# Antibody Fv variants against the eggless MBD domain

The target is the MBD domain of the *Drosophila melanogaster* histone-lysine N-methyltransferase eggless.

Target sequence: LDSYSPLAKPLLSGWERLVMRQKTKKSVVYKGPCGKSLRSLAEVHRYLRATENVLNVDNFDFTPDLK

Starting Fv, numbered sequentially along each chain: VH: EVQLVESGGGLVQPGGSLRLSCAASGFTFSHNYMNWVRQAPGKGLEWVGEIDDELTGYTTHYAESVKGRFTISRDDSKNSLYLQMNSLKTEDTAVYYCARFLDYFGDDPDDPENQDPWGQGTTVTVSS VL: DIVMTQTPLSLSVTPGQPASISCKSSQSIRDSKNSYDLNWVLQKPGQSPQRLIYESSNRLSGVPDRFSGSGSGTDFTLKISRVEAEDVGVYYCMQAQGFITFGQGTKLEIK

The predicted pose of the binder on its target:
Amino acid sequence: LDSYSPLAKPLLSGWERLVMRQKTKKSVVYKGPCGKSLRSLAEVHRYLRATENVLNVDNFDFTPDLK
Amino acid sequence: EVQLVESGGGLVQPGGSLRLSCAASGFTFSHNYMNWVRQAPGKGLEWVGEIDDELTGYTTHYAESVKGRFTISRDDSKNSLYLQMNSLKTEDTAVYYCARFLDYFGDDPDDPENQDPWGQGTTVTVSS
Amino acid sequence: DIVMTQTPLSLSVTPGQPASISCKSSQSIRDSKNSYDLNWVLQKPGQSPQRLIYESSNRLSGVPDRFSGSGSGTDFTLKISRVEAEDVGVYYCMQAQGFITFGQGTKLEIK
Repeated sequence: LDSYSPLAKPLLSGWERLVMRQKTKKSVVYKGPCGKSLRSLAEVHRYLRATENVLNVDNFDFTPDLK
Repeated sequence: EVQLVESGGGLVQPGGSLRLSCAASGFTFSHNYMNWVRQAPGKGLEWVGEIDDELTGYTTHYAESVKGRFTISRDDSKNSLYLQMNSLKTEDTAVYYCARFLDYFGDDPDDPENQDPWGQGTTVTVSS
Repeated sequence: DIVMTQTPLSLSVTPGQPASISCKSSQSIRDSKNSYDLNWVLQKPGQSPQRLIYESSNRLSGVPDRFSGSGSGTDFTLKISRVEAEDVGVYYCMQAQGFITFGQGTKLEIK
């Protein structure tokens, strides 16, 4: 992982990116150091707005297979 | 049996105050953002405001038309959402709904956490 | 605030015929991989509102497949392929990209 990548910022800030296996597909959850779970970009957007966060939606990717 | 039930509506004079309640059941109330939406007689839907969950800091936001006059609060131990309305105006006359408006739907539509309820509404009439 | 503008505001349709409702936002609605936090809500006469479509095109459970949503950016459409009597009511688009705002509503009636 490139530490300068926008996708690395949440991980460097203590977020954990989890890939969950479901019946026919994988899904992604970001779990924050505070215990918050974010399961879609819509949830991320609302959370970042509500907390006036320095992170932005480009720092999160819900595609199970990152490149 | 996911439910939201509003109460506390009634007739009040302009300048008065009223407190609405919304009782939630059948889902994990404390994990959800909650909203108030209103509808004036014969008019469309208008968002009133929101309150976030504890892990998001219970942050509130309001429509400009009610900012400074209305306060949203919640009590997670009672699965309850509240709307305190002060300095009421005749244009605040409406049916008031509470709703959670999910931002994510999981794979199981029968899971209560994937259902998107609205309450039945409670009527507020502001009239001399 | 994101202003949502619906057209038409009223629609009278012969049963079995299609209907189309347009919703325009005052600014682009941000998405995740062609998804937009754009929703369609129906309020049937005498009932509470209910969400039909989320993220522009996804039907909630129990919504008939004659309802379809589409669009991106600032332009969104709800289509009903064959209108039935139970479809009467007021349809609202609702964005949740920012603080929630609704369109003015489109009243659907049967001719």

All structures and binding outcomes here are computed predictions rather than measurements.

## CDR-H2 and CDR-L3 along the target helix

The first candidate, VH T56I with VL F99L, is disfavored by the calculation. VH T56 hydrogen bonds to target K36 and rests against Y47; isoleucine touches both, plus A50, but has no hydroxyl to keep the bond. The smaller VL L99 gives up most of the phenylalanine's contact with target R49. Either loss could matter, and the starting design remains the parent sequence.

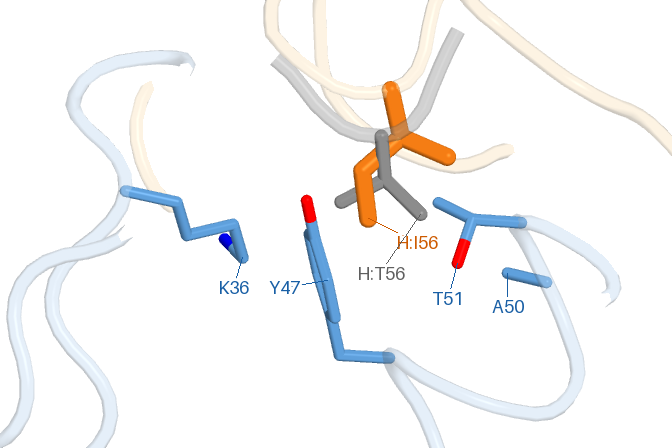
VH T56I near target K36, Y47 and A50, with the old side chain gray, the new one orange and target residues blue. Only one of the repeated predictions is pictured each time, with dashes for its possible hydrogen bonds; the description keeps to bonds found in a majority of the models.

VH L55I is probably a predicted loss and is not kept. Leucine lies against target G35 and K36, whereas isoleucine meets C34 and K36, and neighboring VH T56 shifts from target Y47 to A50. Branching closer to the backbone may change how this loop sits.

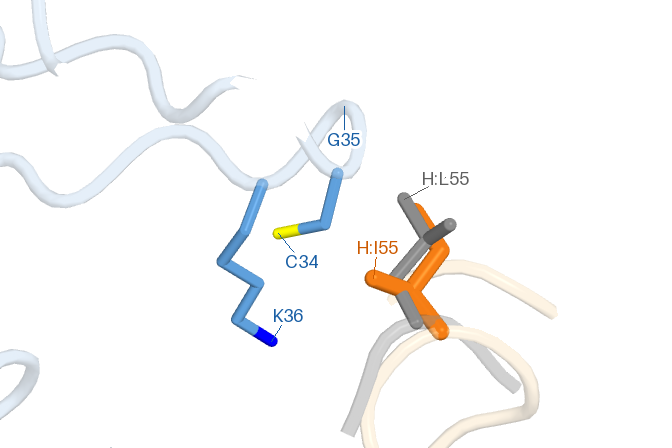
VH L55I beside target C34, G35 and K36.

VL Q97Y with VL F99L underperforms in silico. The tyrosine keeps the backbone hydrogen bonds to target H45 and R49 and adds packing against H45, but VL L99 loses steady contact with the target. The pairing leaves their separate effects unresolved.

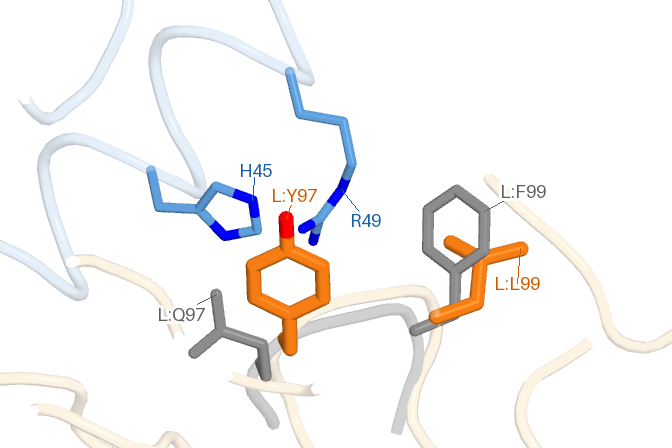
VL Q97Y and F99L with target H45 and R49.

Combining VH D52H and VH L55D is predicted to be damaging. In the parent sequence, VH D52 only grazes target R46 and A50, while VH L55 covers target G35 and K36. The candidate cannot be placed reliably, so a cost from replacing that nonpolar contact with a charge is only an inference.

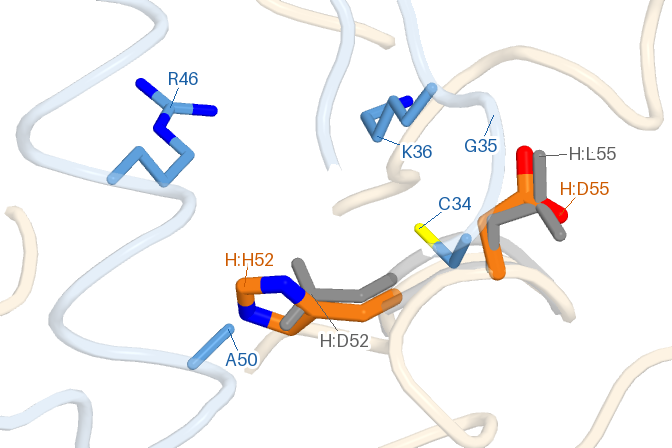
VH D52H and L55D with target G35, K36, R46 and A50.

## CDR-H1, CDR-L1 and their neighbors

The calculation disfavors VH Y33Q with VL D31M. The first edit removes an aromatic ring from target R46, and the second replaces an aspartate at the edge of target L41. Arginine often lies well against a ring, which may explain the loss, but the new pose is too uncertain to tell.

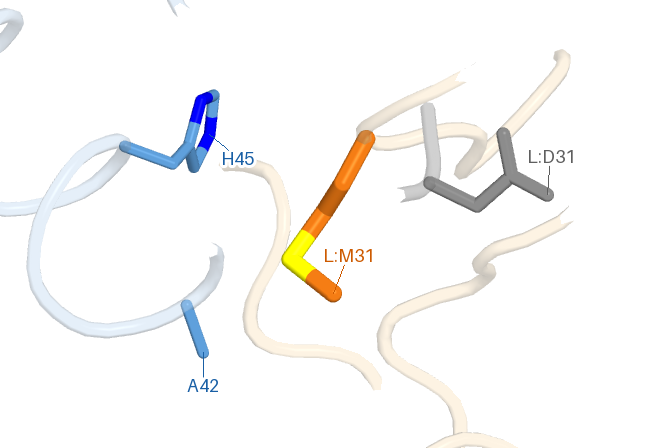
VL D31M near target A42 and H45, with the parent laid onto the new pose.

VH D52H alone is predicted to be tolerated, leaving the parent sequence in place. Histidine makes fuller contact with target R46 and A50 than aspartate does, without a net benefit. This points to VH L55D as the damaging member of the earlier pair.

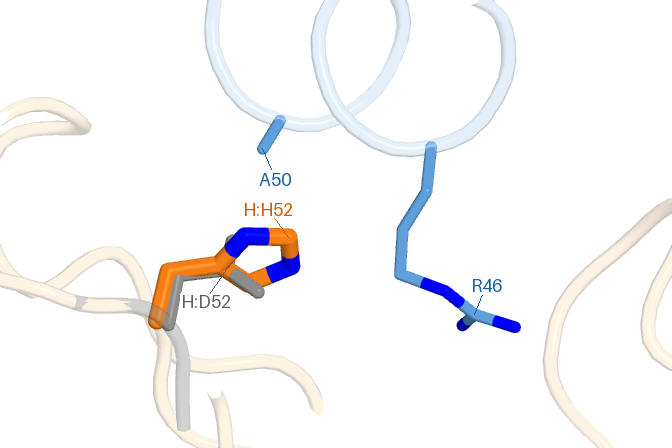
VH D52H beside target R46 and A50.

VH T56Y with VL G98V gives a large predicted loss, and no dependable pose emerges. Tyrosine may be too bulky for the threonine's place by target K36 and Y47. VL G98 makes a backbone hydrogen bond to target R49, and valine may resist a conformation that glycine adopts easily.

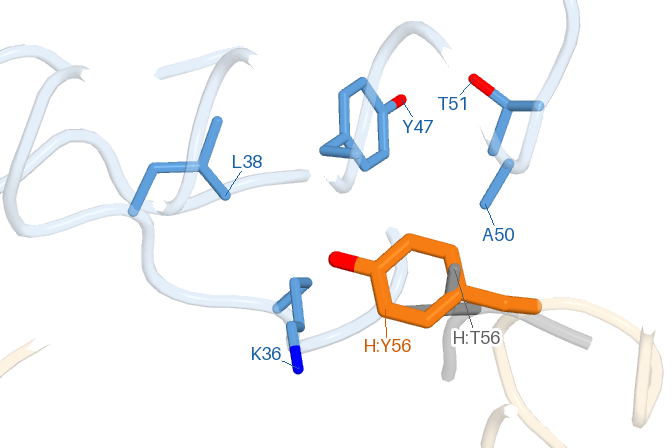
VH T56Y among target K36, L38, Y47 and A50.

## CDR-H3 at the start of the helix

VH Y104L with VH D107T is strongly disfavored by the calculation. The parent's tyrosine spreads over target R39, S40 and E43, and its aspartate forms a salt bridge with target K25. Removing both a broad ring and a complementary charge plausibly accounts for the result, although the new contacts are uncertain.

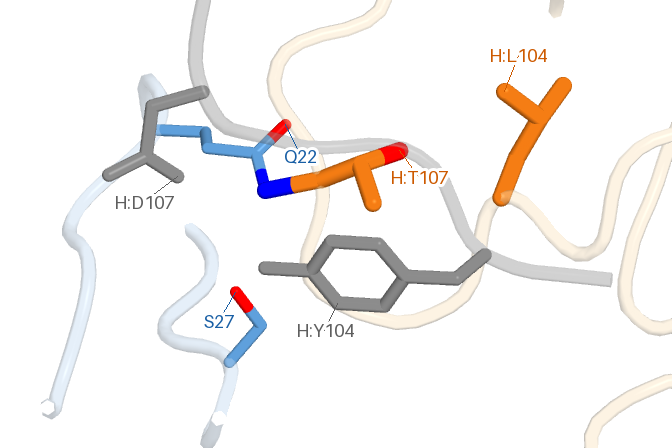
VH Y104L and D107T near target Q22 and S27, with the parent laid onto the new pose.

## The light-chain loops

VL A96T with VL Q97Y underperforms by a wide margin in silico. In the parent sequence, VL A96 brushes target R46, and VL Q97 makes backbone hydrogen bonds to target H45 and R49. Two larger neighbors might disturb this loop, but no trustworthy pose is available to show it.

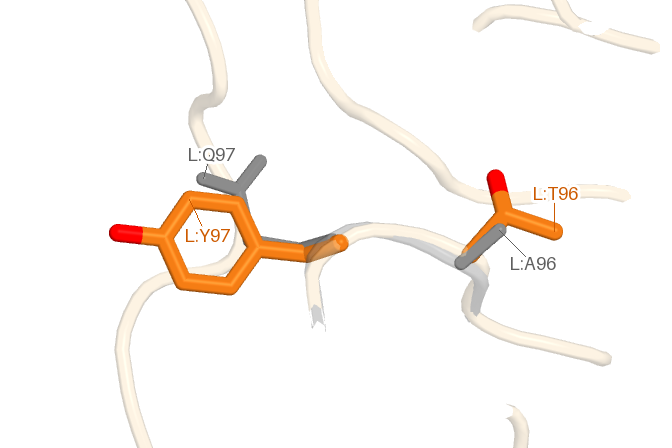
VL A96T and Q97Y, with the parent laid onto the new pose.

Pairing VL K33L with VL F99W is predicted to be severely damaging. The lysine has no stable target partner, while the phenylalanine rests on target R49. The candidate's placement is unreliable, and these contacts do not explain the size of the loss.

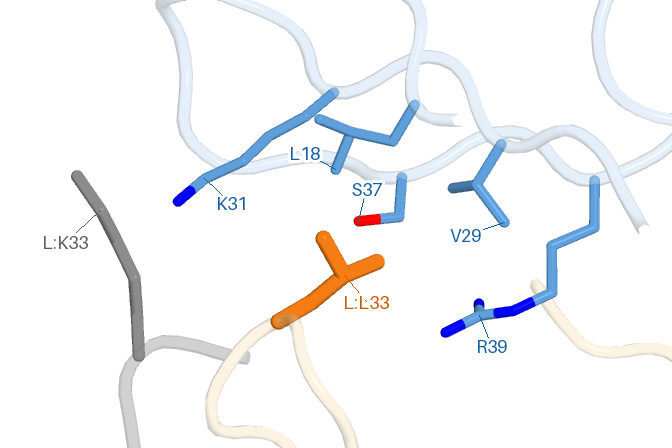
VL K33L near target L18, V29, K31, S37 and R39, with the parent laid onto the new pose.

VL D31L with VL A96T is favored by the calculation. Where aspartate scarcely reaches target L41, leucine settles against L41, A42 and H45. VL T96 stays at the fringe of target R46 and R49. A hydrocarbon side chain likely suits this largely nonpolar patch better than a carboxylate, though this comparison does not separate the edits. Both enter the parent sequence.

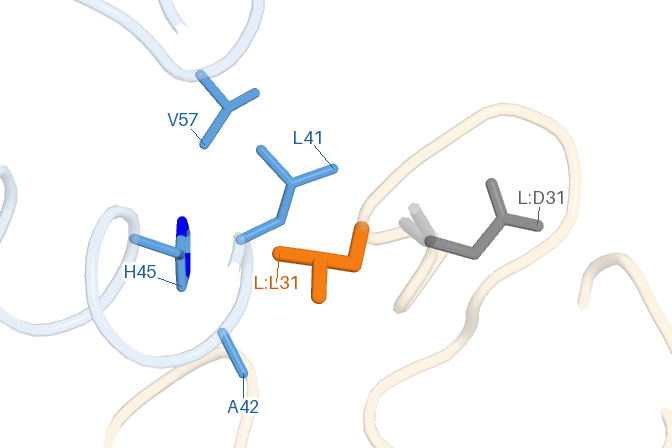
VL D31L with target L41, A42, H45 and V57.

VL E55Y with VL F99W brings a predicted loss. The tyrosine gains a hydrogen bond to target S40 and contact with A42, and tryptophan covers target R49, which phenylalanine now touches only lightly. Elsewhere, VH Y33 loses a hydrogen bond to target R46. The larger rings may make their local contacts at the expense of the overall fit.

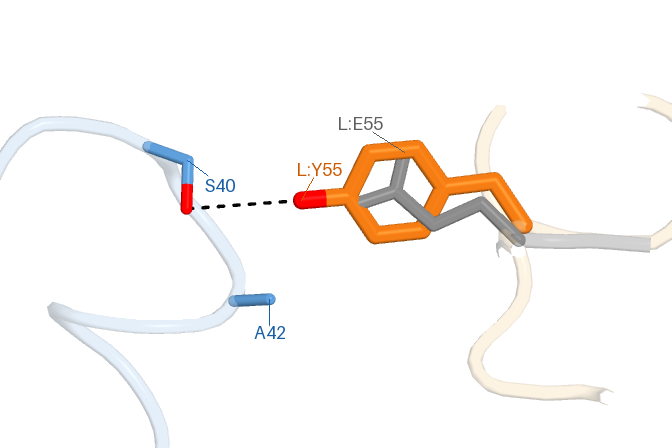
VL E55Y beside target S40 and A42.

## The charged contacts at target K36, R46 and R49

VH D103E underperforms in silico. Glutamate retains the backbone hydrogen bond to target S40, the packing with A42 and E43, and the salt bridge with R46. The contacts offer no clear explanation, though the longer side chain may fit with more strain.

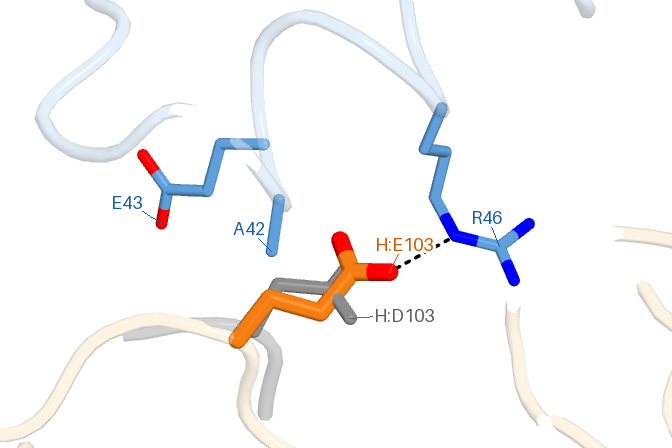
VH D103E with target A42, E43 and R46.

VH D52Y with VL T96D is neutral in the calculation and is not carried forward. Replacing residues that hardly reach the target, tyrosine lies against target R46 and A50 and hydrogen bonds to R49, while aspartate forms salt bridges with both arginines. The cost of stripping water from these polar groups may offset the new bonds.

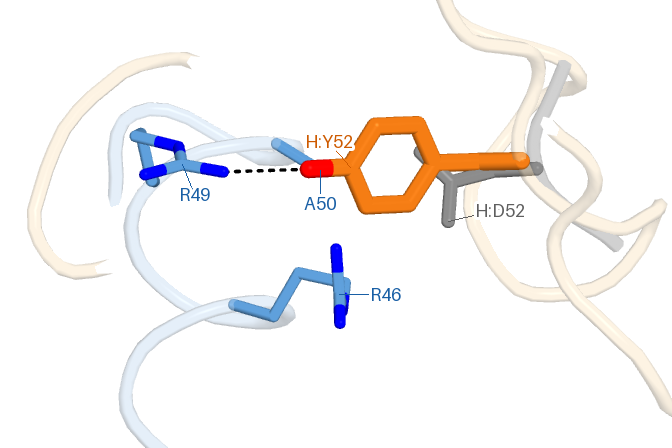
VH D52Y beside target R46, R49 and A50.

For VH D52E with VL T96S, the predicted loss is large. Both edits are conservative, and both original residues make only marginal contact around target R46. With no reliable pose for the candidate, the result remains unexplained.

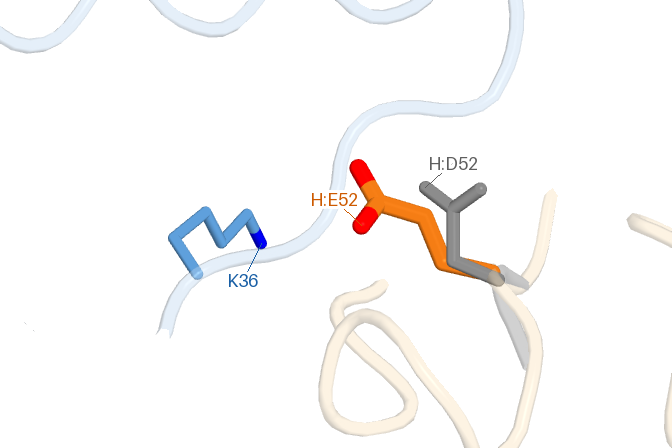
VH D52E near target K36, with the parent laid onto the new pose.

VH D53W with VL E55L is strongly disfavored by the calculation. Tryptophan cannot keep the aspartate's salt bridge with target K36, and leucine replaces a glutamate that skims target A42. The pose is uncertain, but removing two acids plausibly weakens attraction to this basic surface.

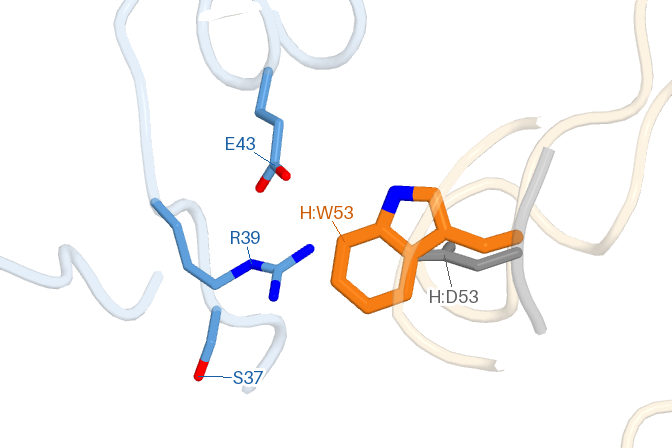
VH D53W near target S37, R39 and E43, with the parent laid onto the new pose.

## Target H45 and the interface rim

VL Q97Y alone outperforms the parent sequence in silico and is carried forward. Both residues make backbone hydrogen bonds to target H45 and R49 and lie against H45, so the gain may reflect a better fit of ring against histidine. This candidate differs from the strongly disfavored VL A96T/Q97Y pair only by VL D31L, which shows how much that leucine matters to the prediction in this setting.

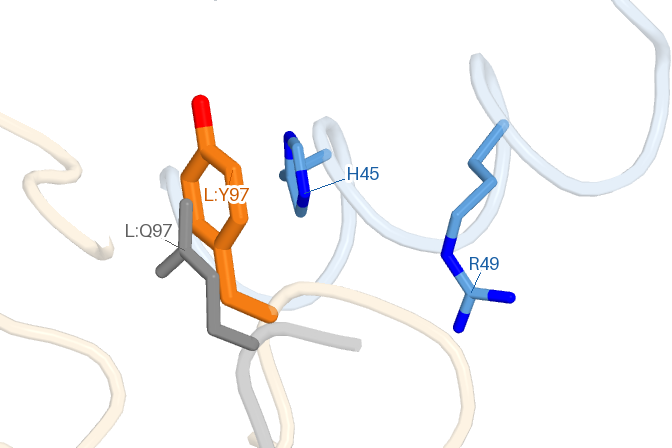
VL Q97Y beside target H45 and R49.

VH H31D leaves the prediction essentially unchanged and is not kept. Histidine and aspartate each make only glancing contact with target K36, so the added negative charge finds no salt bridge.

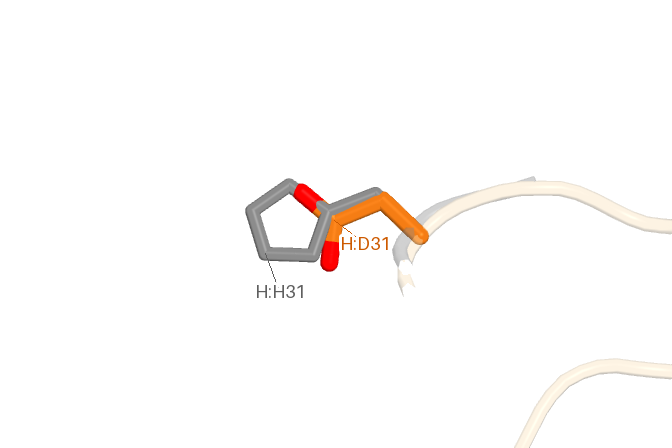
The VH H31D edit in close-up.

VL D37L with VL F99L is predicted to be advantageous, and both edits are retained. VL L37 presses against target H45, which the aspartate only approaches, while VL L99 loosens the contact with target R49. Added nonpolar packing on the helix is a plausible cause, but neither edit is tested alone.

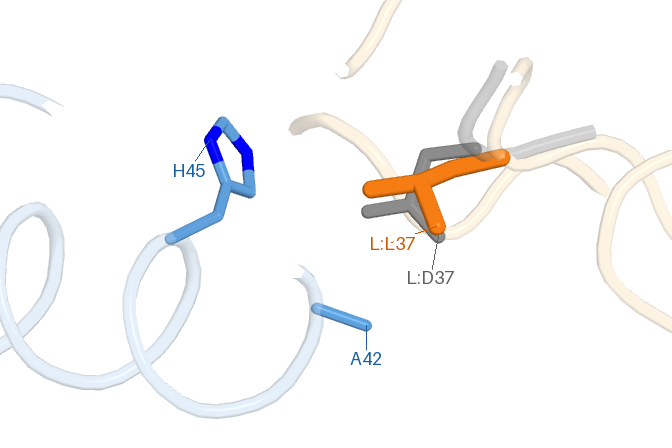
VL D37L beside target A42 and H45.

## The whole interface

The best design carries VL D31L, D37L, A96T, Q97Y and F99L, with VH unchanged. It far outperforms the start in silico, and its interface is predicted with moderate confidence.

Final Fv: VH: EVQLVESGGGLVQPGGSLRLSCAASGFTFSHNYMNWVRQAPGKGLEWVGEIDDELTGYTTHYAESVKGRFTISRDDSKNSLYLQMNSLKTEDTAVYYCARFLDYFGDDPDDPENQDPWGQGTTVTVSS VL: DIVMTQTPLSLSVTPGQPASISCKSSQSIRLSKNSYLLNWVLQKPGQSPQRLIYESSNRLSGVPDRFSGSGSGTDFTLKISRVEAEDVGVYYCMQTYGLITFGQGTKLEIK

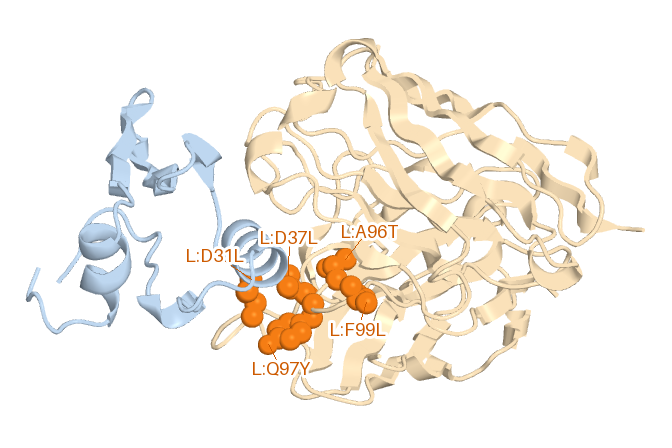
The final complex, with the target pale blue, the binder pale orange and side chains that differ from the start as orange spheres.

The predictions favor a binder that covers the target helix at L41, A42 and H45 with nonpolar side chains. Leucine at VL 31 and, alongside it, tyrosine at VL 97 have the most direct support, with the backbone hydrogen bonds of VL 97 preserved. Leucine at VL 37 is supported as part of a pair.

Around this patch, the favored design meets basic residues with acids: VH E50 and D52 pair with target R46, VH D53 with target K36, and VH D107 with target K25. Aspartate is preferred to glutamate at VH 103. Aromatic rings remain at VH Y33, against target R46, and VH Y104, against target R39 and E43. VH L55 supplies nonpolar contact with target C34 and K36, and the small VH T56 sits on target Y47.

The calculations argue against aspartate, and probably isoleucine, at VH 55. Larger residues at VH 53, VH 56 and VL 98, and tryptophan at VL 99, also warrant caution, although each appears only in disfavored pairs. Extra contacts around target R46 and R49 do not by themselves secure a predicted gain.